# Designing a minibinder against integration host factor subunit alpha

Target, integration host factor subunit alpha from Bacillota: MNKADLIEAVAAKAEVSRRDAEAVVESALAIIEESLIAGEIVKLSGFGNFEKKVRAARVGTNPADRSKIEIPERKTVVFKPSKTLKEKLQ

Starting binder, 92 residues: GFPGETPEQRRLRLRYLREIRDIRRDAERELERAKERIERRGDDPDALQALEDEAYDFYFIIDIATPDVEKGNFPAMNNLREMFDEYVRAIQ

Co-folded model of the target and the binder:
């Protein structure tokens, strides 16, 4: 399922136009993105949490000469399913 | 190329750059296999993230090694191969 498929399914399920479903879905995704960029946790009750993770810079080995190099800080996003969702998957 | 490169050195450089590309592809493939193993055991987001972190570190190392090989530092390839083997073991 891609974004276009989700929009069509939302339009059908909510009984709204595709245009209105697209506007709502895109706004929801944009707000989630903005919140994560700001470092906020997005908690969607009954579904799960989206969370920005930051891994600190650490020491690596340069293959050229075995000298120490810094592997830079990395920012990612993790999704953690709610208990409710995990139970439904059983 | 680099200044003073012989035809033999050029052939080795091109061969090693192809090998680096193959190592990256193999590292990506090993990561996907490791993720599939975790998913079969009951999908753990923290374990999946740990695999992604190991892969990121190794991809960064590949990116460091590539310019050195382009400049004719061919001994870097032996260390890179060893580091690839260590990466594969770490994500199993």
């Amino acid at each position: 399922m891609n974004k276009a498929d989700l929009i069509e399914a939302v339009a059908a399920k909510a009984e709204v136009s595709r245009r209105d479903a697209e506007a709502v879905v895109e706004s929801a995704l944009a707000i989630i993105e903005e919140s994560l960029i700001a470092g906020e946790i997005v908690k969607l009750s009954g579904f799960g949490n989206f969370e920005k993770k930051v891994r600190a810079a650490r020491v690596g080995t340069n293959p050229a000469d075995r000298s120490k190099i810094e592997i830079p800080e990395r920012k990612t996003v993790v999704f953690k399913p709610s208990k409710t969702l995990k139970e439904k998957l059983q | 190329g680099f200044p003073g490169e012989t035809p033999e050195q050029r052939r080795l450089r091109l061969r090693y750059l192809r090998e680096i590309r193959d190592i990256r592809r193999d590292a990506e493939r090993e990561l996907e296999r490791a993720k599939e193993r975790i998913e079969r055991r009951g999908d753990d987001p923290d374990a999946l993230q740990a695999l992604e972190d190991e892969a990121y570190d190794f991809y960064f190392i590949i990116d460091i090694a590539t310019p050195d090989v382009e400049k004719g530092n061919f001994p870097a390839m032996n260390n890179l191969r060893e580091m690839f083997d260590e990466y594969v073991r770490a994500i199993q």

The site is a stretch of target strands and loops. It offers positive charges, including R55, R58, R66 and R74, beside nonpolar surfaces at P63, A64, I69, I71, P72 and V78. The binder meets it with helices 2 and 3.

Every structure here, and every gain, loss or tie, is computed rather than measured. Each trial mutates the incumbent, the best design so far, and is compared with it.

## Trial 1: D57->K, F60->L

Binder D57 forms salt bridges with target R55 and R58 and touches I71, while binder F60 lies against target I71 and P72. Predicted binding is much weaker, with no reliable pose. Lysine beside arginines probably causes repulsion, though the leucine may contribute.

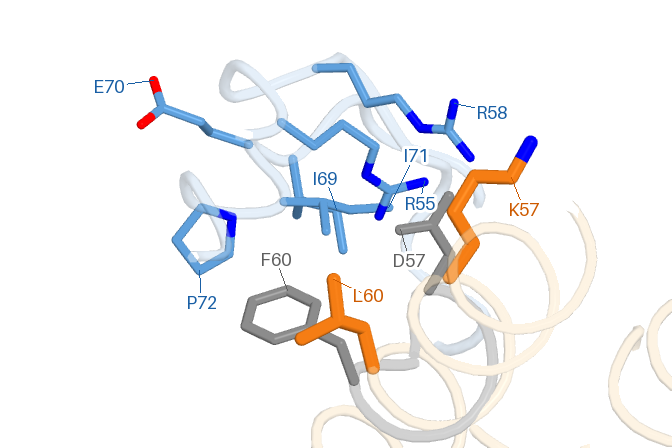
D57->K and F60->L near target R55, R58, I71 and P72, with old side chains gray, new ones orange and target residues blue. Here and below, any dashes link polar atoms that lie close in one sampled model; some don't hold up in repeat predictions, and the text doesn't count them.

## Trial 2: A90->R

Binder A90, in helix 3, has no lasting target contact. Predicted binding is essentially unchanged, and the mutation is not kept. The arginine finds no partner either.

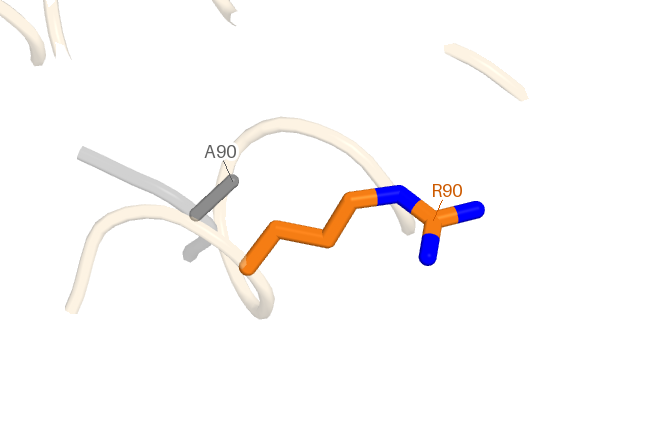
A90->R, with no target residue close enough to draw.

## Trial 3: E54->Y, D57->Y, A76->E, M83->L

Binder E54 grazes target R55 and R58, which D57 pairs with. Binder A76 grazes target P63 and A64, and binder M83 rests on target T61 and P63. The result is far weaker predicted binding and an uncertain pose. Stripping acids from beside the arginines is one plausible cause.

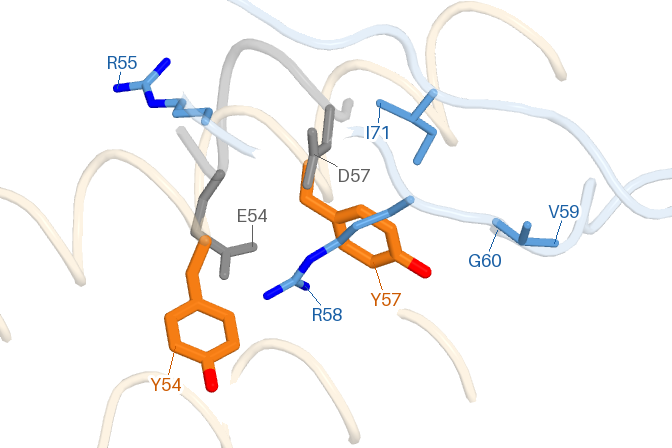
E54->Y and D57->Y near target R55, R58 and I71.

## Trial 4: F60->L, N79->F

Binder F60 covers target I71 and P72. Binder N79 touches target P63 and R66, hydrogen bonding to R66 and the P63 backbone. Predicted binding weakens sharply, and placement becomes unreliable. Phenylalanine cannot make those hydrogen bonds, but the leucine could also be responsible.

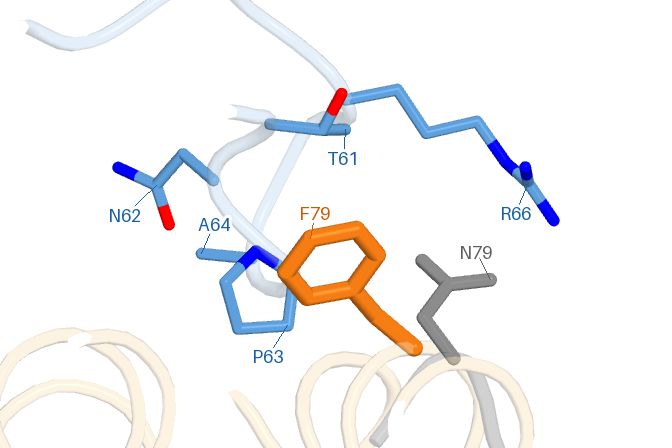
N79->F near target P63, A64 and R66.

## Trial 5: Q49->M, F60->I, D68->P, M83->N

Binder Q49 rests on target V78, F60 on target I71 and P72, D68 on target A64, and M83 on target T61 and P63. This variant has weaker predicted binding and no dependable pose. Proline may distort helix 2, and asparagine offers less nonpolar surface than methionine.

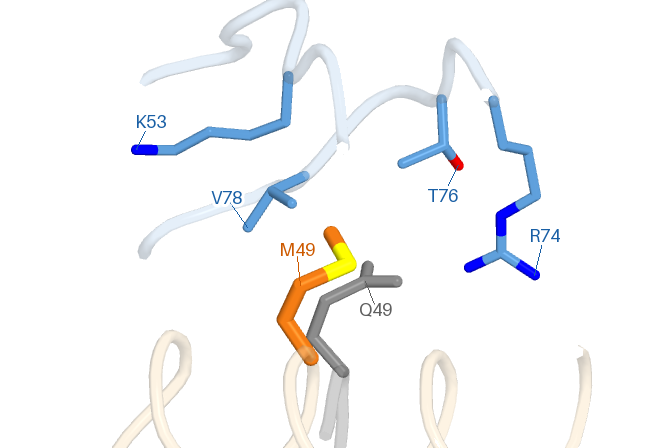
Q49->M near target K53, R74, T76 and V78.

## Trial 6: Q49->N, P67->R, D68->N, N78->A

Binder Q49 touches target V78 and binder D68 touches target A64, while binder P67 and N78 lack steady contacts. Predicted binding is weaker. The pose is too uncertain to show which mutation matters.

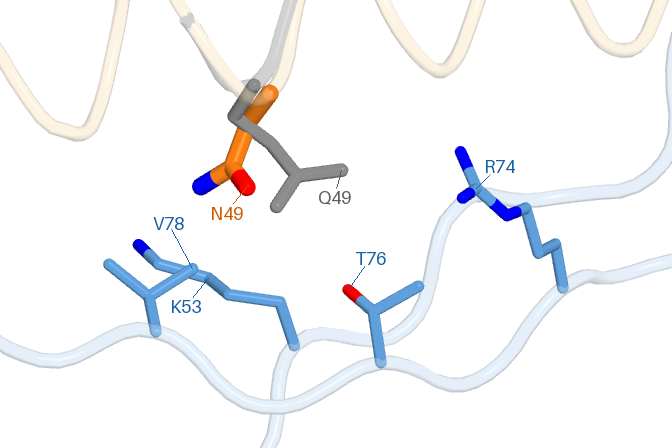
Q49->N near target R74, T76 and V78.

## Trial 7: D57->Q

Binder D57, the partner of target R55 and R58, changes alone. Predicted binding comes out weaker, again without a trustworthy pose. Glutamine is polar but uncharged, so the negative charge probably matters, consistent with the lysine and tyrosine variants.

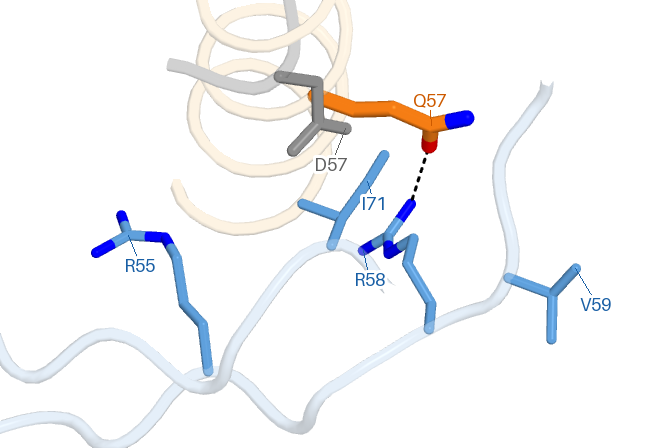
D57->Q near target R55, R58 and I71.

## Trial 8: E52->D

Binder E52 holds target R74 through a salt bridge and a hydrogen bond involving backbone. Predicted binding holds level, and the incumbent stays. The shorter aspartate hardly reaches R74, while binder P45 picks up target K80. The bridge seems dispensable, or the new contact offsets its loss.

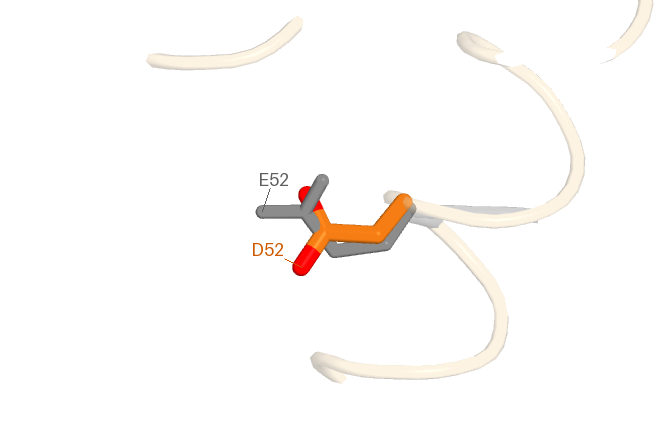
E52->D, with no target residue close enough to draw.

## Trial 9: Q49->N

Binder Q49, in helix 2, lies against target V78. Predicted binding is stronger, and this variant becomes the incumbent. N49 keeps V78 and adds hydrogen bonds to target R74 and T76. Binder P45 now meets target K80, and binder D46 forms a salt bridge with target K53. The shorter amide may seat this end of the helix better, which suggests that its companions caused the loss in trial 6.

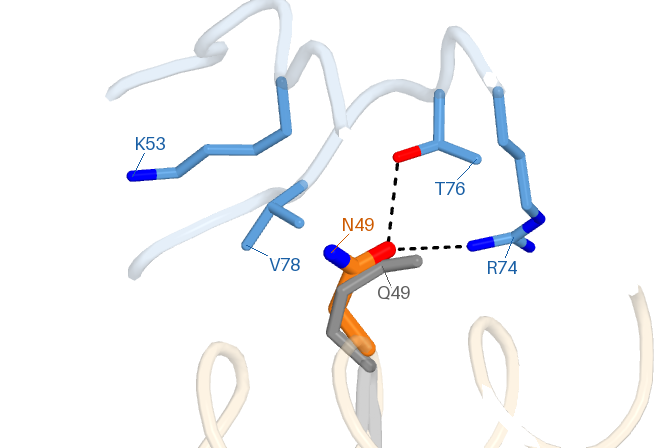
Q49->N near target K53, R74, T76 and V78.

## Trial 10: D53->G, Y56->Q

Binder D53 touches target R55 and bridges to target R74, against which binder Y56 also lies. Together the mutations give stronger predicted binding, and both are carried forward. G53 only brushes the arginines, while Q56 stays against R74. Binder E54 gains a salt bridge to target R55, binder D57 gains one to target R74, and binder E52 loses its own. Reduced bulk may let the arginines reach better partners, though neither mutation is tested alone.

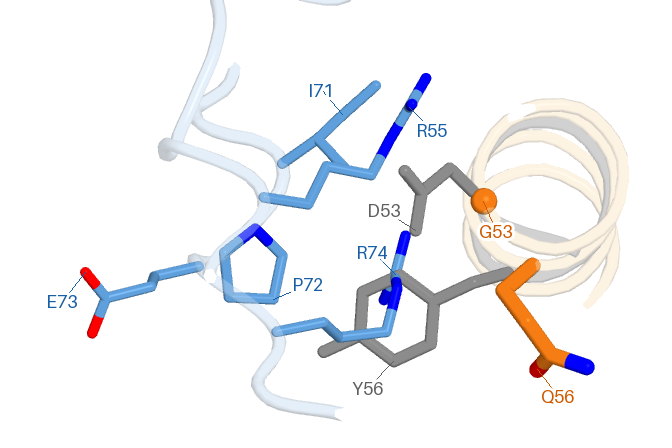
D53->G and Y56->Q near target R55, P72 and R74.

## Trial 11: D46->E, E54->K, D57->L, A65->R

Binder D46 pairs with target K53 and K80, E54 with target R55 and R58, and D57 with those arginines and R74. Binder A65 sits on target P63. Predicted binding is far weaker, and the pose is unresolved. Losing D57's charge is the leading suspect, although arginine could also crowd P63.

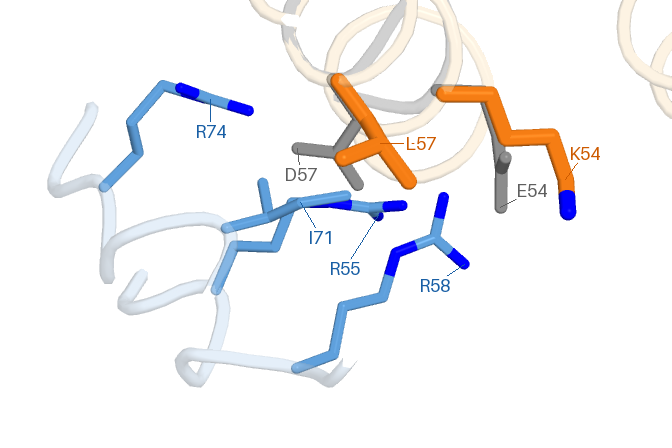
E54->K and D57->L near target R55, R58 and R74.

## Trial 12: N49->Q

Binder N49 hydrogen bonds to target T76 and rests on V78. Restoring glutamine leaves predicted binding much weaker. Q49 keeps both contacts and also touches target K53, so the contacts do not explain the drop. Still, this agrees with trial 9 in favoring the shorter amide.

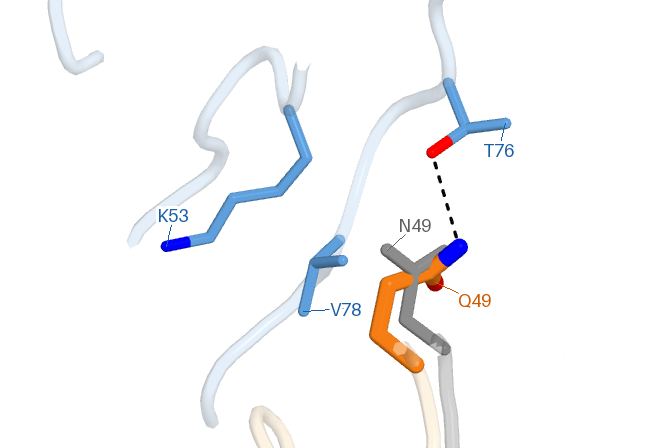
N49->Q near target K53, T76 and V78.

## Trial 13: E54->K

Binder E54 forms salt bridges with target R55 and R58. Reversing its charge makes little difference to predicted binding, and the incumbent stands. K54 merely skims R55. These bridges appear expendable, perhaps because binder D57 still engages both arginines.

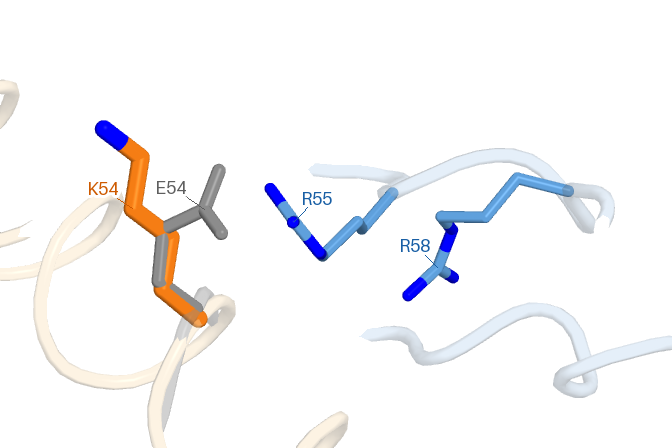
E54->K near target R55 and R58.

## Trial 14: F60->N, I64->M

Binder F60 covers target I71 and P72, while binder I64 lightly touches target N62, P63 and I69. Predicted binding weakens. N60 gives up the nonpolar patch and only grazes target R74. M64 settles on target P63 and I69, and binder G53 gains a backbone hydrogen bond to R74. Uncovering I71 and P72 probably outweighs those gains.

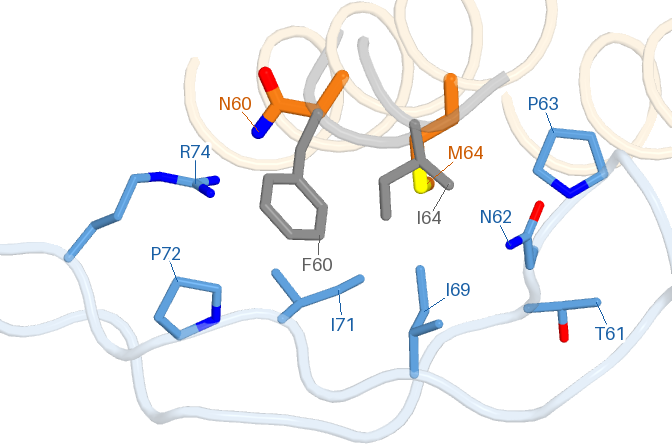
F60->N and I64->M near target P63, I69, I71 and P72.

## Trial 15: D57->K, I61->F

Binder D57 engages target R55, R58, R74 and I71, and binder I61 leans on target P63. Much weaker predicted binding follows, with no credible pose. Charge reversal among the arginines likely dominates, leaving the phenylalanine's effect unknown.

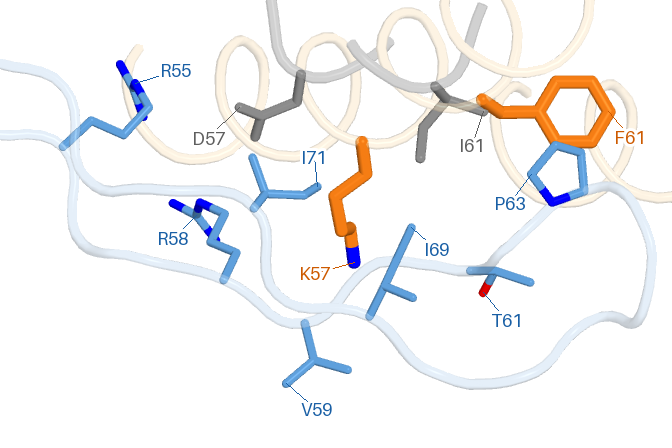
D57->K and I61->F near target R55, R58, P63 and I71.

## Trial 16: P45->Y, E54->W, A65->L, M83->L

Binder P45 touches target K80, and binder E54 pairs with target R55 and R58. Binder A65 and M83 meet target P63, with M83 also on T61. Predicted binding is considerably weaker, and placement is uncertain. Since E54's charge seems expendable, added bulk or altered fit around P63 is a likelier cause.

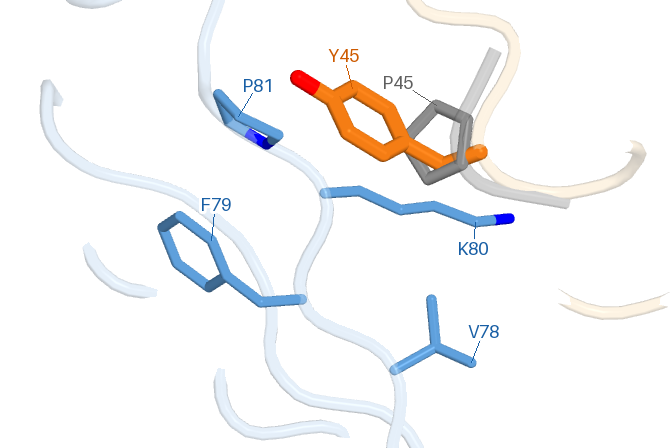
P45->Y near target V78, F79 and K80.

## Trial 17: F60->M

Binder F60 lies over target I71 and P72. Predicted binding is about the same, so phenylalanine stays. M60 covers the same residues, though binder E54 loses its bridge to target R58. A long, flexible nonpolar chain apparently serves as well as a ring.

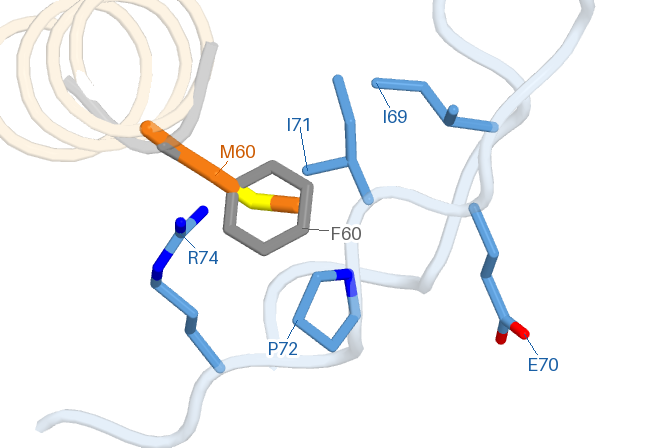
F60->M near target I71, P72 and R74.

## Trial 18: Y16->D, D68->N, P75->A, E86->P

Binder D68 touches target A64. Binder Y16 in helix 1, and P75 and E86 in helix 3, have no steady contacts. Predicted binding is stronger, making this the incumbent. N68 stays on target A64, A75 brushes target P63, and binder I64 now rests on P63. D16 and P86 remain out of contact. The fit around P63 may improve, but no single mutation can be credited.

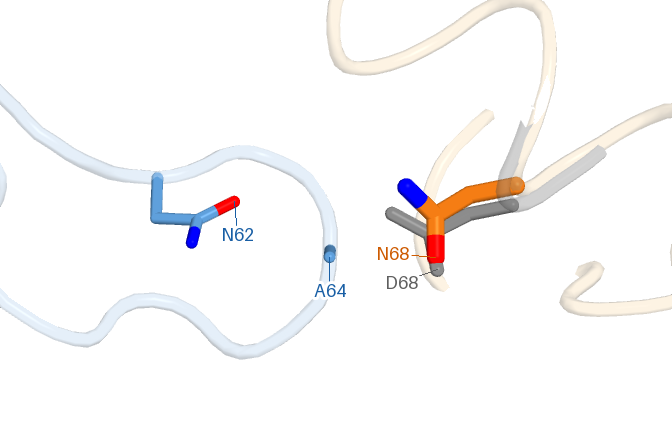
D68->N near target N62 and A64.

## Trial 19: E28->K, F58->L

Binder E28, in helix 1, and F58, in helix 2, make no persistent target contact. Predicted binding barely moves, and neither mutation is kept. Both replacements also stay off the interface, which probably explains the tie.

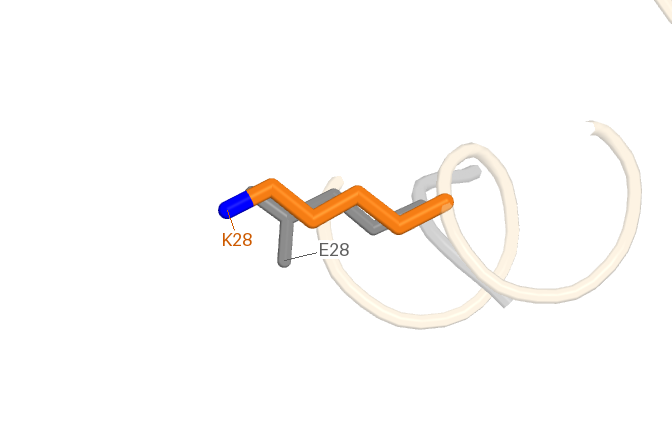
E28->K, with no target residue close enough to draw.

## The resulting design

The best design overall comes from trial 18: GFPGETPEQRRLRLRDLREIRDIRRDAERELERAKERIERRGDDPDALNALEGEAQDFYFIIDIATPNVEKGNFAAMNNLREMFDPYVRAIQ

It carries Y16->D, Q49->N, D53->G, Y56->Q, D68->N, P75->A and E86->P. Its predicted binding is far stronger than the starting binder's, and its interface is modelled with confidence.

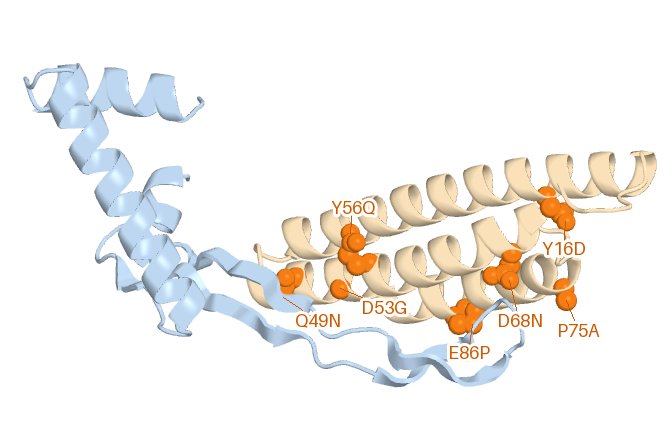
The final complex, target pale blue and binder pale orange, with side chains that differ from the start as orange spheres.

## What this target wants

The predictions favor aspartate at binder 57, among target R55, R58 and R74: every variant replacing it has weaker predicted binding. Other salt bridges matter less, since those from binder 52 and 54 can be lost at little cost. Binder 49 favors asparagine over glutamine beside target T76 and V78. Binder 60 suits a large nonpolar side chain, phenylalanine or methionine, over target I71 and P72. Glycine at binder 53 and glutamine at 56 are favored as a pair.

The modelled interface also surrounds target P63 with binder I61, I64, A65 and M83. Binder N79 hydrogen bonds to target R66 and the P63 backbone, while binder E82 pairs with target R66, and binder D46 with target K53 and K80. None of these is tested alone.

The predictions argue most clearly against removing the charge at binder 57 or lengthening the amide at 49. More tentatively, they disfavor a small polar residue at binder 60 and bulkier side chains around target P63.